# Substitutions in a minibinder against arsenate reductase

The target is arsenate reductase.

Target sequence: MSDVTIYHNPRCSKSRETLELLRSRGVEPTVVEYLKTPPGAAELSAILAKLGKAPRDITRAKEAAEAGIAKDLDGVALITALSAHPAAIERPIVVKGDRARVGRPPESVLDLL

Starting binder sequence: SFSNLSPRERRERLRRVQRRLALIKENRRDADVAFKEQMREAKSSAKKAELREGMANLEEIFERMIRRAEEEIRELSR

Predicted starting complex, target first:
Amino acid sequence: MSDVTIYHNPRCSKSRETLELLRSRGVEPTVVEYLKTPPGAAELSAILAKLGKAPRDITRAKEAAEAGIAKDLDGVALITALSAHPAAIERPIVVKGDRARVGRPPESVLDLL
Amino acid sequence: SFSNLSPRERRERLRRVQRRLALIKENRRDADVAFKEQMREAKSSAKKAELREGMANLEEIFERMIRRAEEEIRELSR
Repeated sequence: MSDVTIYHNPRCSKSRETLELLRSRGVEPTVVEYLKTPPGAAELSAILAKLGKAPRDITRAKEAAEAGIAKDLDGVALITALSAHPAAIERPIVVKGDRARVGRPPESVLDLL
Repeated sequence: SFSNLSPRERRERLRRVQRRLALIKENRRDADVAFKEQMREAKSSAKKAELREGMANLEEIFERMIRRAEEEIRELSR
């Protein structure tokens, strides 16, 4: 049993490819469907730290605009908005311990293994 | 090891690690703000206890990441 989590959207091809890639390497991650169970703002802040990224770096611009998230929103206000509007969060995100990767391209997550 | 980097490569790596450390600290501050807001909104002692345990776990992760980045900065600055 690995200590790997994937924030997954089954309707997203990159998310599916990333999950399949992990499984092909013998990893069975904990699957979190973040659209159903959105990470809270504090958890998302920790994920961002593990990614080494700012919240705007994981914001899907079109979906954020559709949700009414201002283009200049930043910091905890943006993190809170992403938690409330999880469709605007880039996916998939794979987390192992203190590290994380966005699976774009999917093979980027292999650096975690 | 960092000793095999050219002076230019060491400066570039140092800038990258310093930026990463700044982002970790910013994300830690944002997590703390978000946690305090969640505590103010929580309606039960059970929910509050859950939030406190979660934040304690996150703080340990932040502290470890900060320590690692600070160590790398010290090595690159020799």

All structures and binding outcomes described here are computed predictions, and none has been measured experimentally.

## Alanine 31 to proline

Binder Ala31, in helix 1, rests against target Ala42. With proline in its place, the binder is predicted to underperform the running best, here the starting design. The variant has no reliably modelled pose. Proline lacks a backbone amide hydrogen and probably disturbs the helix.

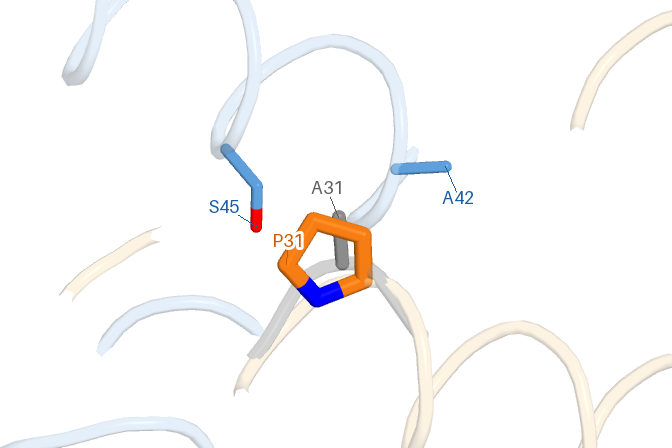
Alanine 31 to proline, with the old side chain in gray, the new one in orange, and target Ala42 and Ser45 in blue. The close-ups each come from a single predicted structure, whose polar contacts are dashed; the text goes by what most predictions agree on, which may be fewer bonds.

## Glutamine 38 to methionine

Binder Gln38, in helix 1, only grazes target Ala42. Substituting methionine seems to hurt predicted binding. The binder's placement becomes uncertain, so contacts cannot explain the result, although a nonpolar side chain may be a poor match for this position.

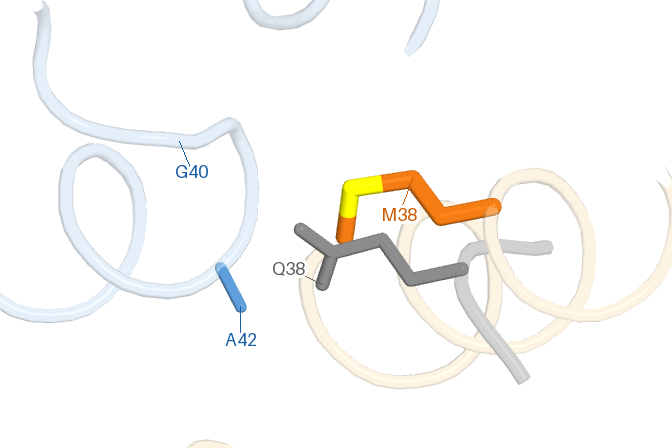
Glutamine 38 to methionine, with target Gly40 and Ala42.

## Asparagine 27 to proline

Binder Asn27, in helix 1, contacts target Leu48 and Ala49 and hydrogen-bonds to the backbone of target Lys53. The proline variant is predicted to bind the target worse. No dependable pose emerges, plausibly because proline both removes the hydrogen-bonding amide and strains the helix.

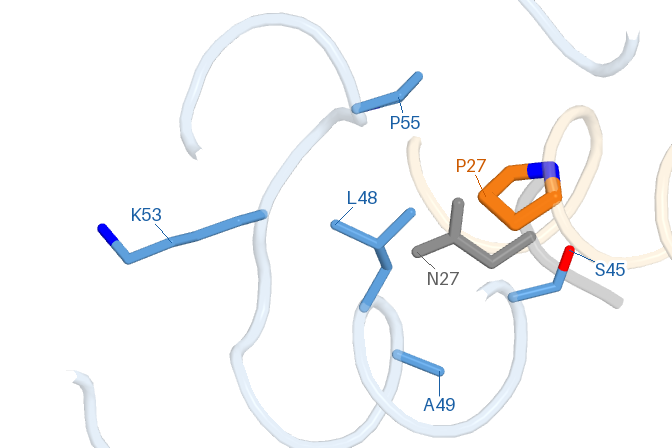
Asparagine 27 to proline, overlaid on the earlier design's pose, with target Leu48, Ala49 and Lys53.

## Aspartate 30 to glutamate

Binder Asp30, in helix 1, lies against target Gly75, Val76 and Ile79. The computed outcome of substituting glutamate is a loss in binding, and the complex cannot be modelled with confidence. Since the charge is conserved, the extra methylene may make the side chain too long for this patch.

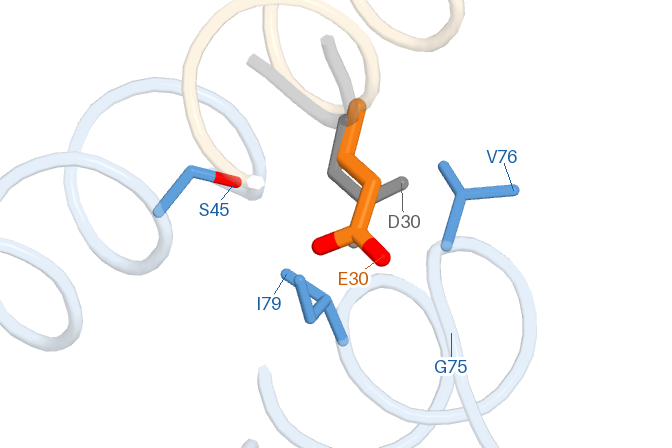
Aspartate 30 to glutamate, with target Gly75, Val76 and Ile79.

## Leucine 23 to asparagine

Binder Leu23, in helix 1, leans on target Lys53. The verdict on asparagine here is reduced predicted binding. The variant lacks a well-defined pose. A short polar amide is probably a poor replacement for the nonpolar surface that leucine offers this target loop.

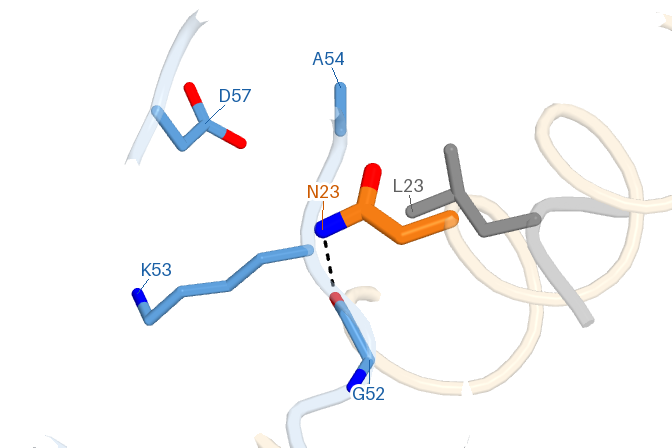
Leucine 23 to asparagine, with target Gly52, Lys53, Ala54 and Asp57.

## Leucine 58 to aspartate

Binder Leu58, in helix 2, covers target Ala42 and Ala46. The aspartate variant is predicted to engage the target less strongly than the running best does. Its position on the target is unresolved. A likely cause is the cost of stripping water from a carboxylate beside alanine methyl groups.

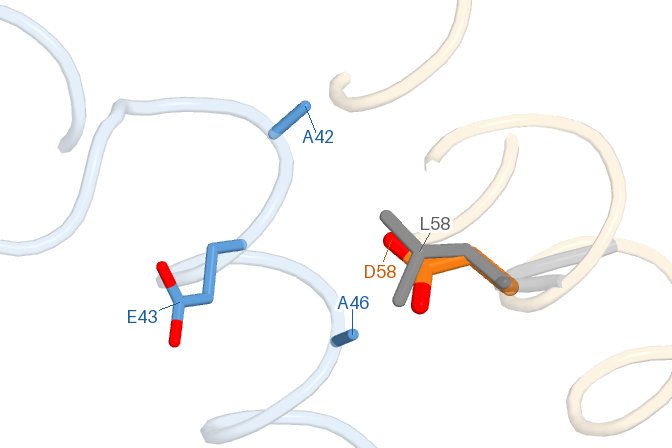
Leucine 58 to aspartate, overlaid on the earlier design's pose, with target Ala42, Glu43 and Ala46.

## Methionine 65 to arginine

Binder Met65, in helix 2, contacts target Ala49, Lys50 and Asp98. With arginine in place, the modelled binder appears to fall short of the running best, which is still the starting design. No trustworthy pose results. Although arginine could in principle pair with Asp98, its charge may be poorly tolerated beside Ala49 and Lys50.

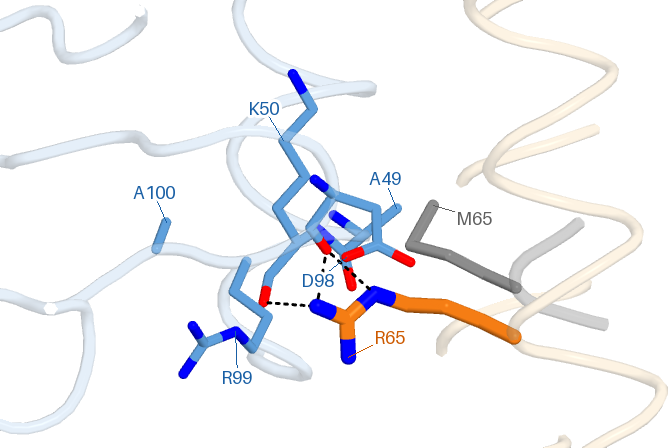
Methionine 65 to arginine, with target Ala49, Lys50, Asp98 and Arg99.

## Isoleucine 61 to serine

Binder Ile61, in helix 2, sits against target Lys50. Substituting serine seems to help predicted binding greatly, and this variant becomes the running best. Ser61 forms a hydrogen bond to target Asp98 in place of the lysine contact. A small hydroxyl-bearing side chain probably suits this charged part of the target better than a branched hydrocarbon does, though the effects of the new bond and the reduced bulk cannot be separated.

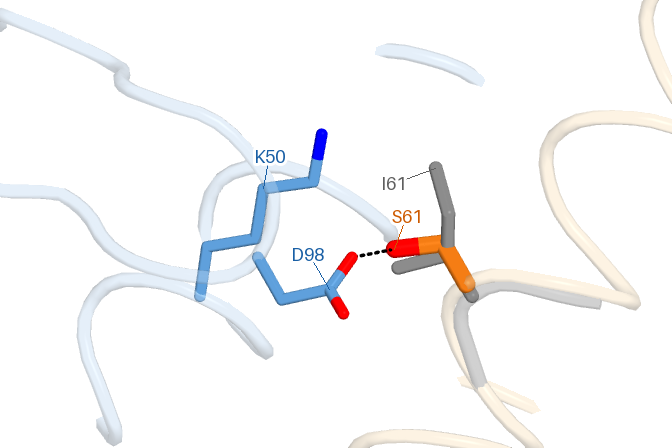
Isoleucine 61 to serine, with target Lys50 and Asp98.

## Glutamine 38 to glutamate

In the design carrying Ser61, binder Gln38 makes only marginal contact with target Ala42. The glutamate variant is predicted to bind the target better, and the substitution is carried forward. Glu38 hydrogen-bonds to the backbone of target Ala41, at the start of a helix. The first turn of a helix exposes backbone amide hydrogens and carries a partial positive charge, which likely favors a carboxylate over a neutral side chain.

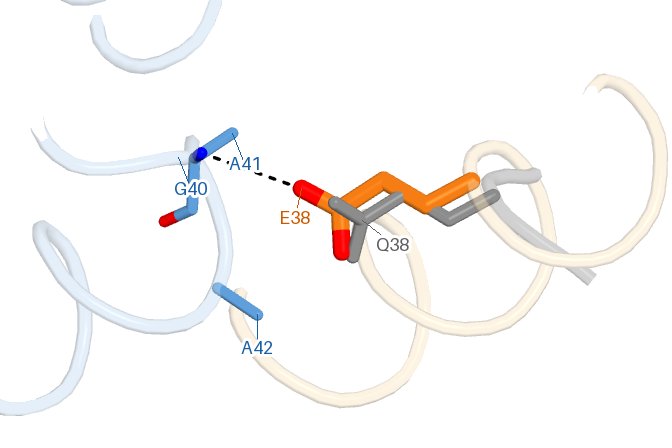
Glutamine 38 to glutamate, with target Gly40, Ala41 and Ala42.

## Asparagine 27 to tyrosine

Binder Asn27 still touches target Leu48 and Ala49 and hydrogen-bonds to the Lys53 backbone. The computed outcome of substituting tyrosine is a gain in binding, so Tyr27 joins Glu38 and Ser61 in the running best. Tyrosine retains those interactions and also reaches target Ser45, Pro55 and Ile79. The gain probably reflects a ring that covers more of this largely nonpolar patch while its hydroxyl can still form a hydrogen bond.

Other contacts shift as well. Binder Leu23 moves from target Lys53 to Gly52, binder Leu58 picks up target Glu43, and binder Ile24 and Phe62 both lose touch with target Ala49.

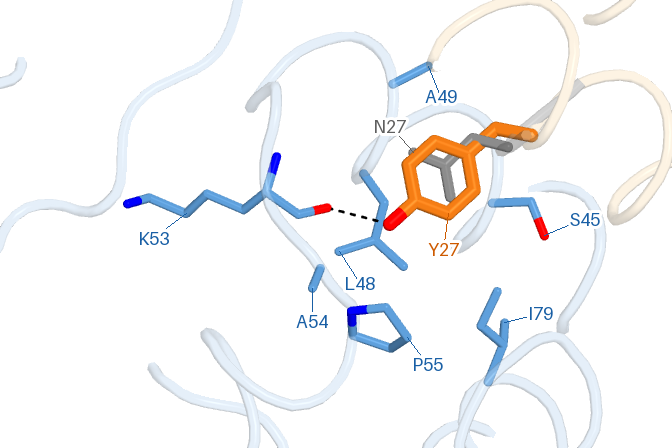
Asparagine 27 to tyrosine, with target Ser45, Leu48, Ala49, Lys53, Pro55 and Ile79.

## Leucine 58 to glutamine

Binder Leu58 now rests on target Ala42 and Glu43. The verdict on glutamine is reduced predicted binding, so leucine stays. Gln58 keeps Glu43 but trades Ala42 for target Ala46, while binder Phe62 regains target Ala49. Together with the aspartate variant, this suggests that position 58 needs a nonpolar side chain against the alanine-rich target helix.

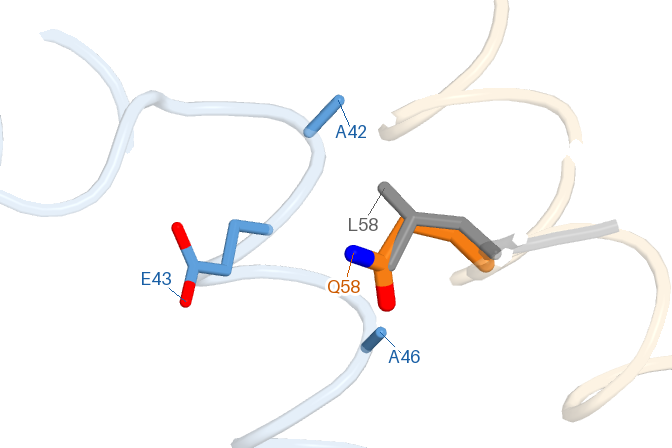
Leucine 58 to glutamine, with target Ala42, Glu43 and Ala46.

## Tyrosine 27 to glutamine

Binder Tyr27 spans target Ser45, Leu48, Ala49, Pro55 and Ile79 and hydrogen-bonds to the Lys53 backbone. The glutamine variant is expected to engage the target less strongly than the running best does. Gln27 keeps only Leu48 and Ala49 and loses the hydrogen bond. Binder Leu23 recovers target Lys53 and binder Phe62 recovers target Ala49, but these contacts apparently do not make up for the missing ring and bond.

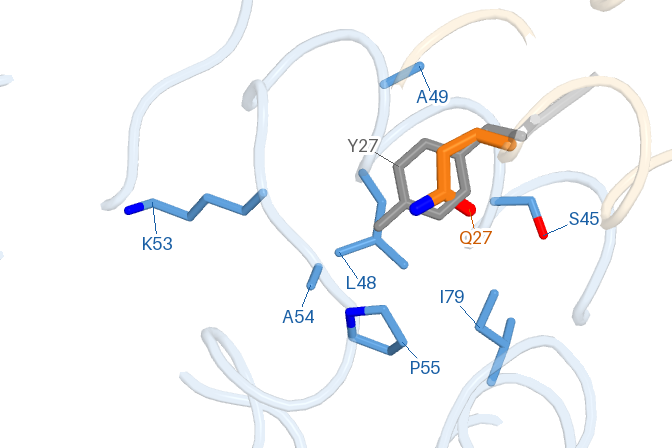
Tyrosine 27 to glutamine, with target Ser45, Leu48, Ala49, Lys53, Pro55 and Ile79.

## Phenylalanine 35 to arginine

Binder Phe35, in helix 1, just brushes target Ala42. With arginine in place, the binder is predicted to underperform the running best. Arg35 is equally peripheral, and binder Arg68 gains a salt bridge to target Asp98. These contacts do not explain the loss, which may instead arise within the binder's own fold.

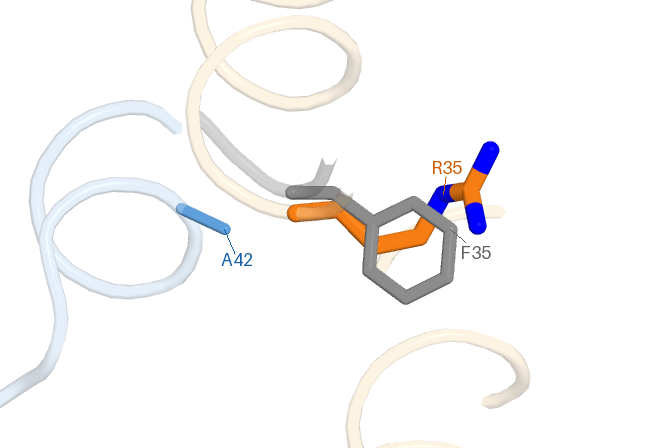
Phenylalanine 35 to arginine, with target Ala42.

## Leucine 23 to phenylalanine

Binder Leu23 lies against Gly52 in a target loop. Substituting phenylalanine seems to hurt computed binding. Phe23 touches both Gly52 and target Lys53, and binder Arg68 forms a salt bridge with target Asp98, but binder Met65 loses target Ala49. The larger ring may alter how the helices sit on the target. With asparagine also disfavored, a medium-sized aliphatic side chain appears to fit better here.

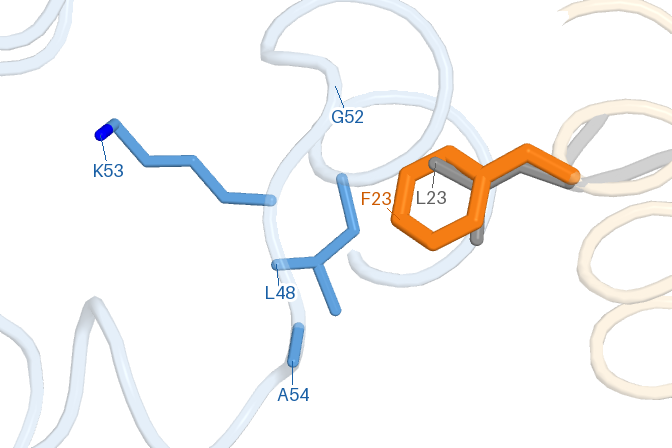
Leucine 23 to phenylalanine, with target Leu48, Gly52, Lys53 and Ala54.

## Alanine 34 to isoleucine

Binder Ala34, in helix 1, nestles against target Ala41 and Ala42. The isoleucine variant is predicted to bind the target about equally well, and the running best keeps alanine. Ile34 preserves both contacts and adds target Val76, but binder Glu38 loses its hydrogen bond to the Ala41 backbone. The added packing and the lost bond may roughly cancel.

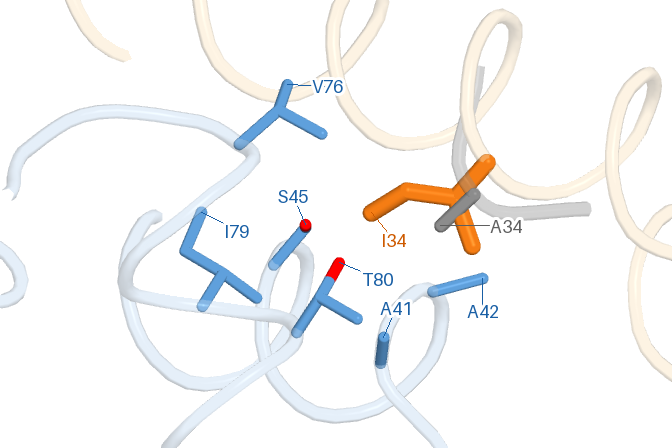
Alanine 34 to isoleucine, with target Ala41, Ala42 and Val76.

## Glutamate 38 to leucine

Binder Glu38 accepts a hydrogen bond from the backbone of target Ala41. The predicted outcome of substituting leucine is a large loss of binding, so glutamate is retained. Leu38 makes no persistent contact with the target. Like methionine, leucine offers no good partner for exposed backbone amides, which supports the inference that this position depends on a polar interaction with the end of the helix.

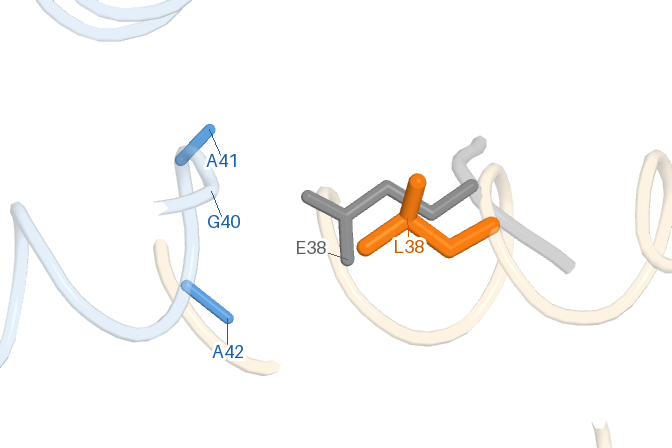
Glutamate 38 to leucine, with target Gly40, Ala41 and Ala42.

## The resulting design

The best design overall carries isoleucine 61 to serine, glutamine 38 to glutamate and asparagine 27 to tyrosine. It is predicted to bind far better than the starting design, and its interface is modelled with confidence.

Final binder sequence: SFSNLSPRERRERLRRVQRRLALIKEYRRDADVAFKEEMREAKSSAKKAELREGMANLEESFERMIRRAEEEIRELSR

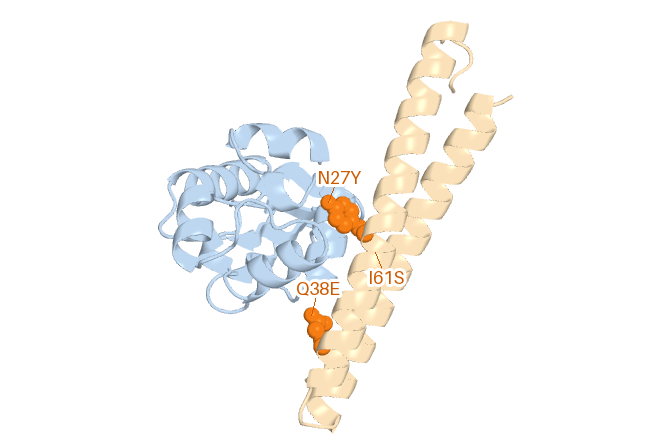
The whole final complex, with the target in pale blue, the binder in pale orange and the side chains that differ from the start as orange spheres.

The predictions favor a binder that lays mostly nonpolar side chains along the target helix running from Ala41 to Lys50, with polar partners at either end. On binder helix 1, they favor tyrosine at position 27, where it combines broad packing with a hydrogen bond to the target's Lys53 backbone, and glutamate at 38, facing the Ala41 backbone. On helix 2, they favor a small hydrogen-bond donor at 61 for target Asp98, which also forms a salt bridge with binder Arg64. Leucine is preferred at 23 and 58, methionine at 65, aspartate at 30 and phenylalanine at 35, although few alternatives are compared at each. Position 34 accepts alanine or isoleucine. Binder Val33 and Phe62 contact target Val76 and Ala46, respectively, but like Arg64 they are untested.

The predictions disfavor proline at helical positions 27 and 31, polar or charged replacements at 23, 35, 58 and 65, added bulk at 23 and 30, and short amide side chains at 27. Above all, they disfavor a bulky hydrophobic side chain in place of Glu38 or Ser61, where the target offers hydrogen-bond partners.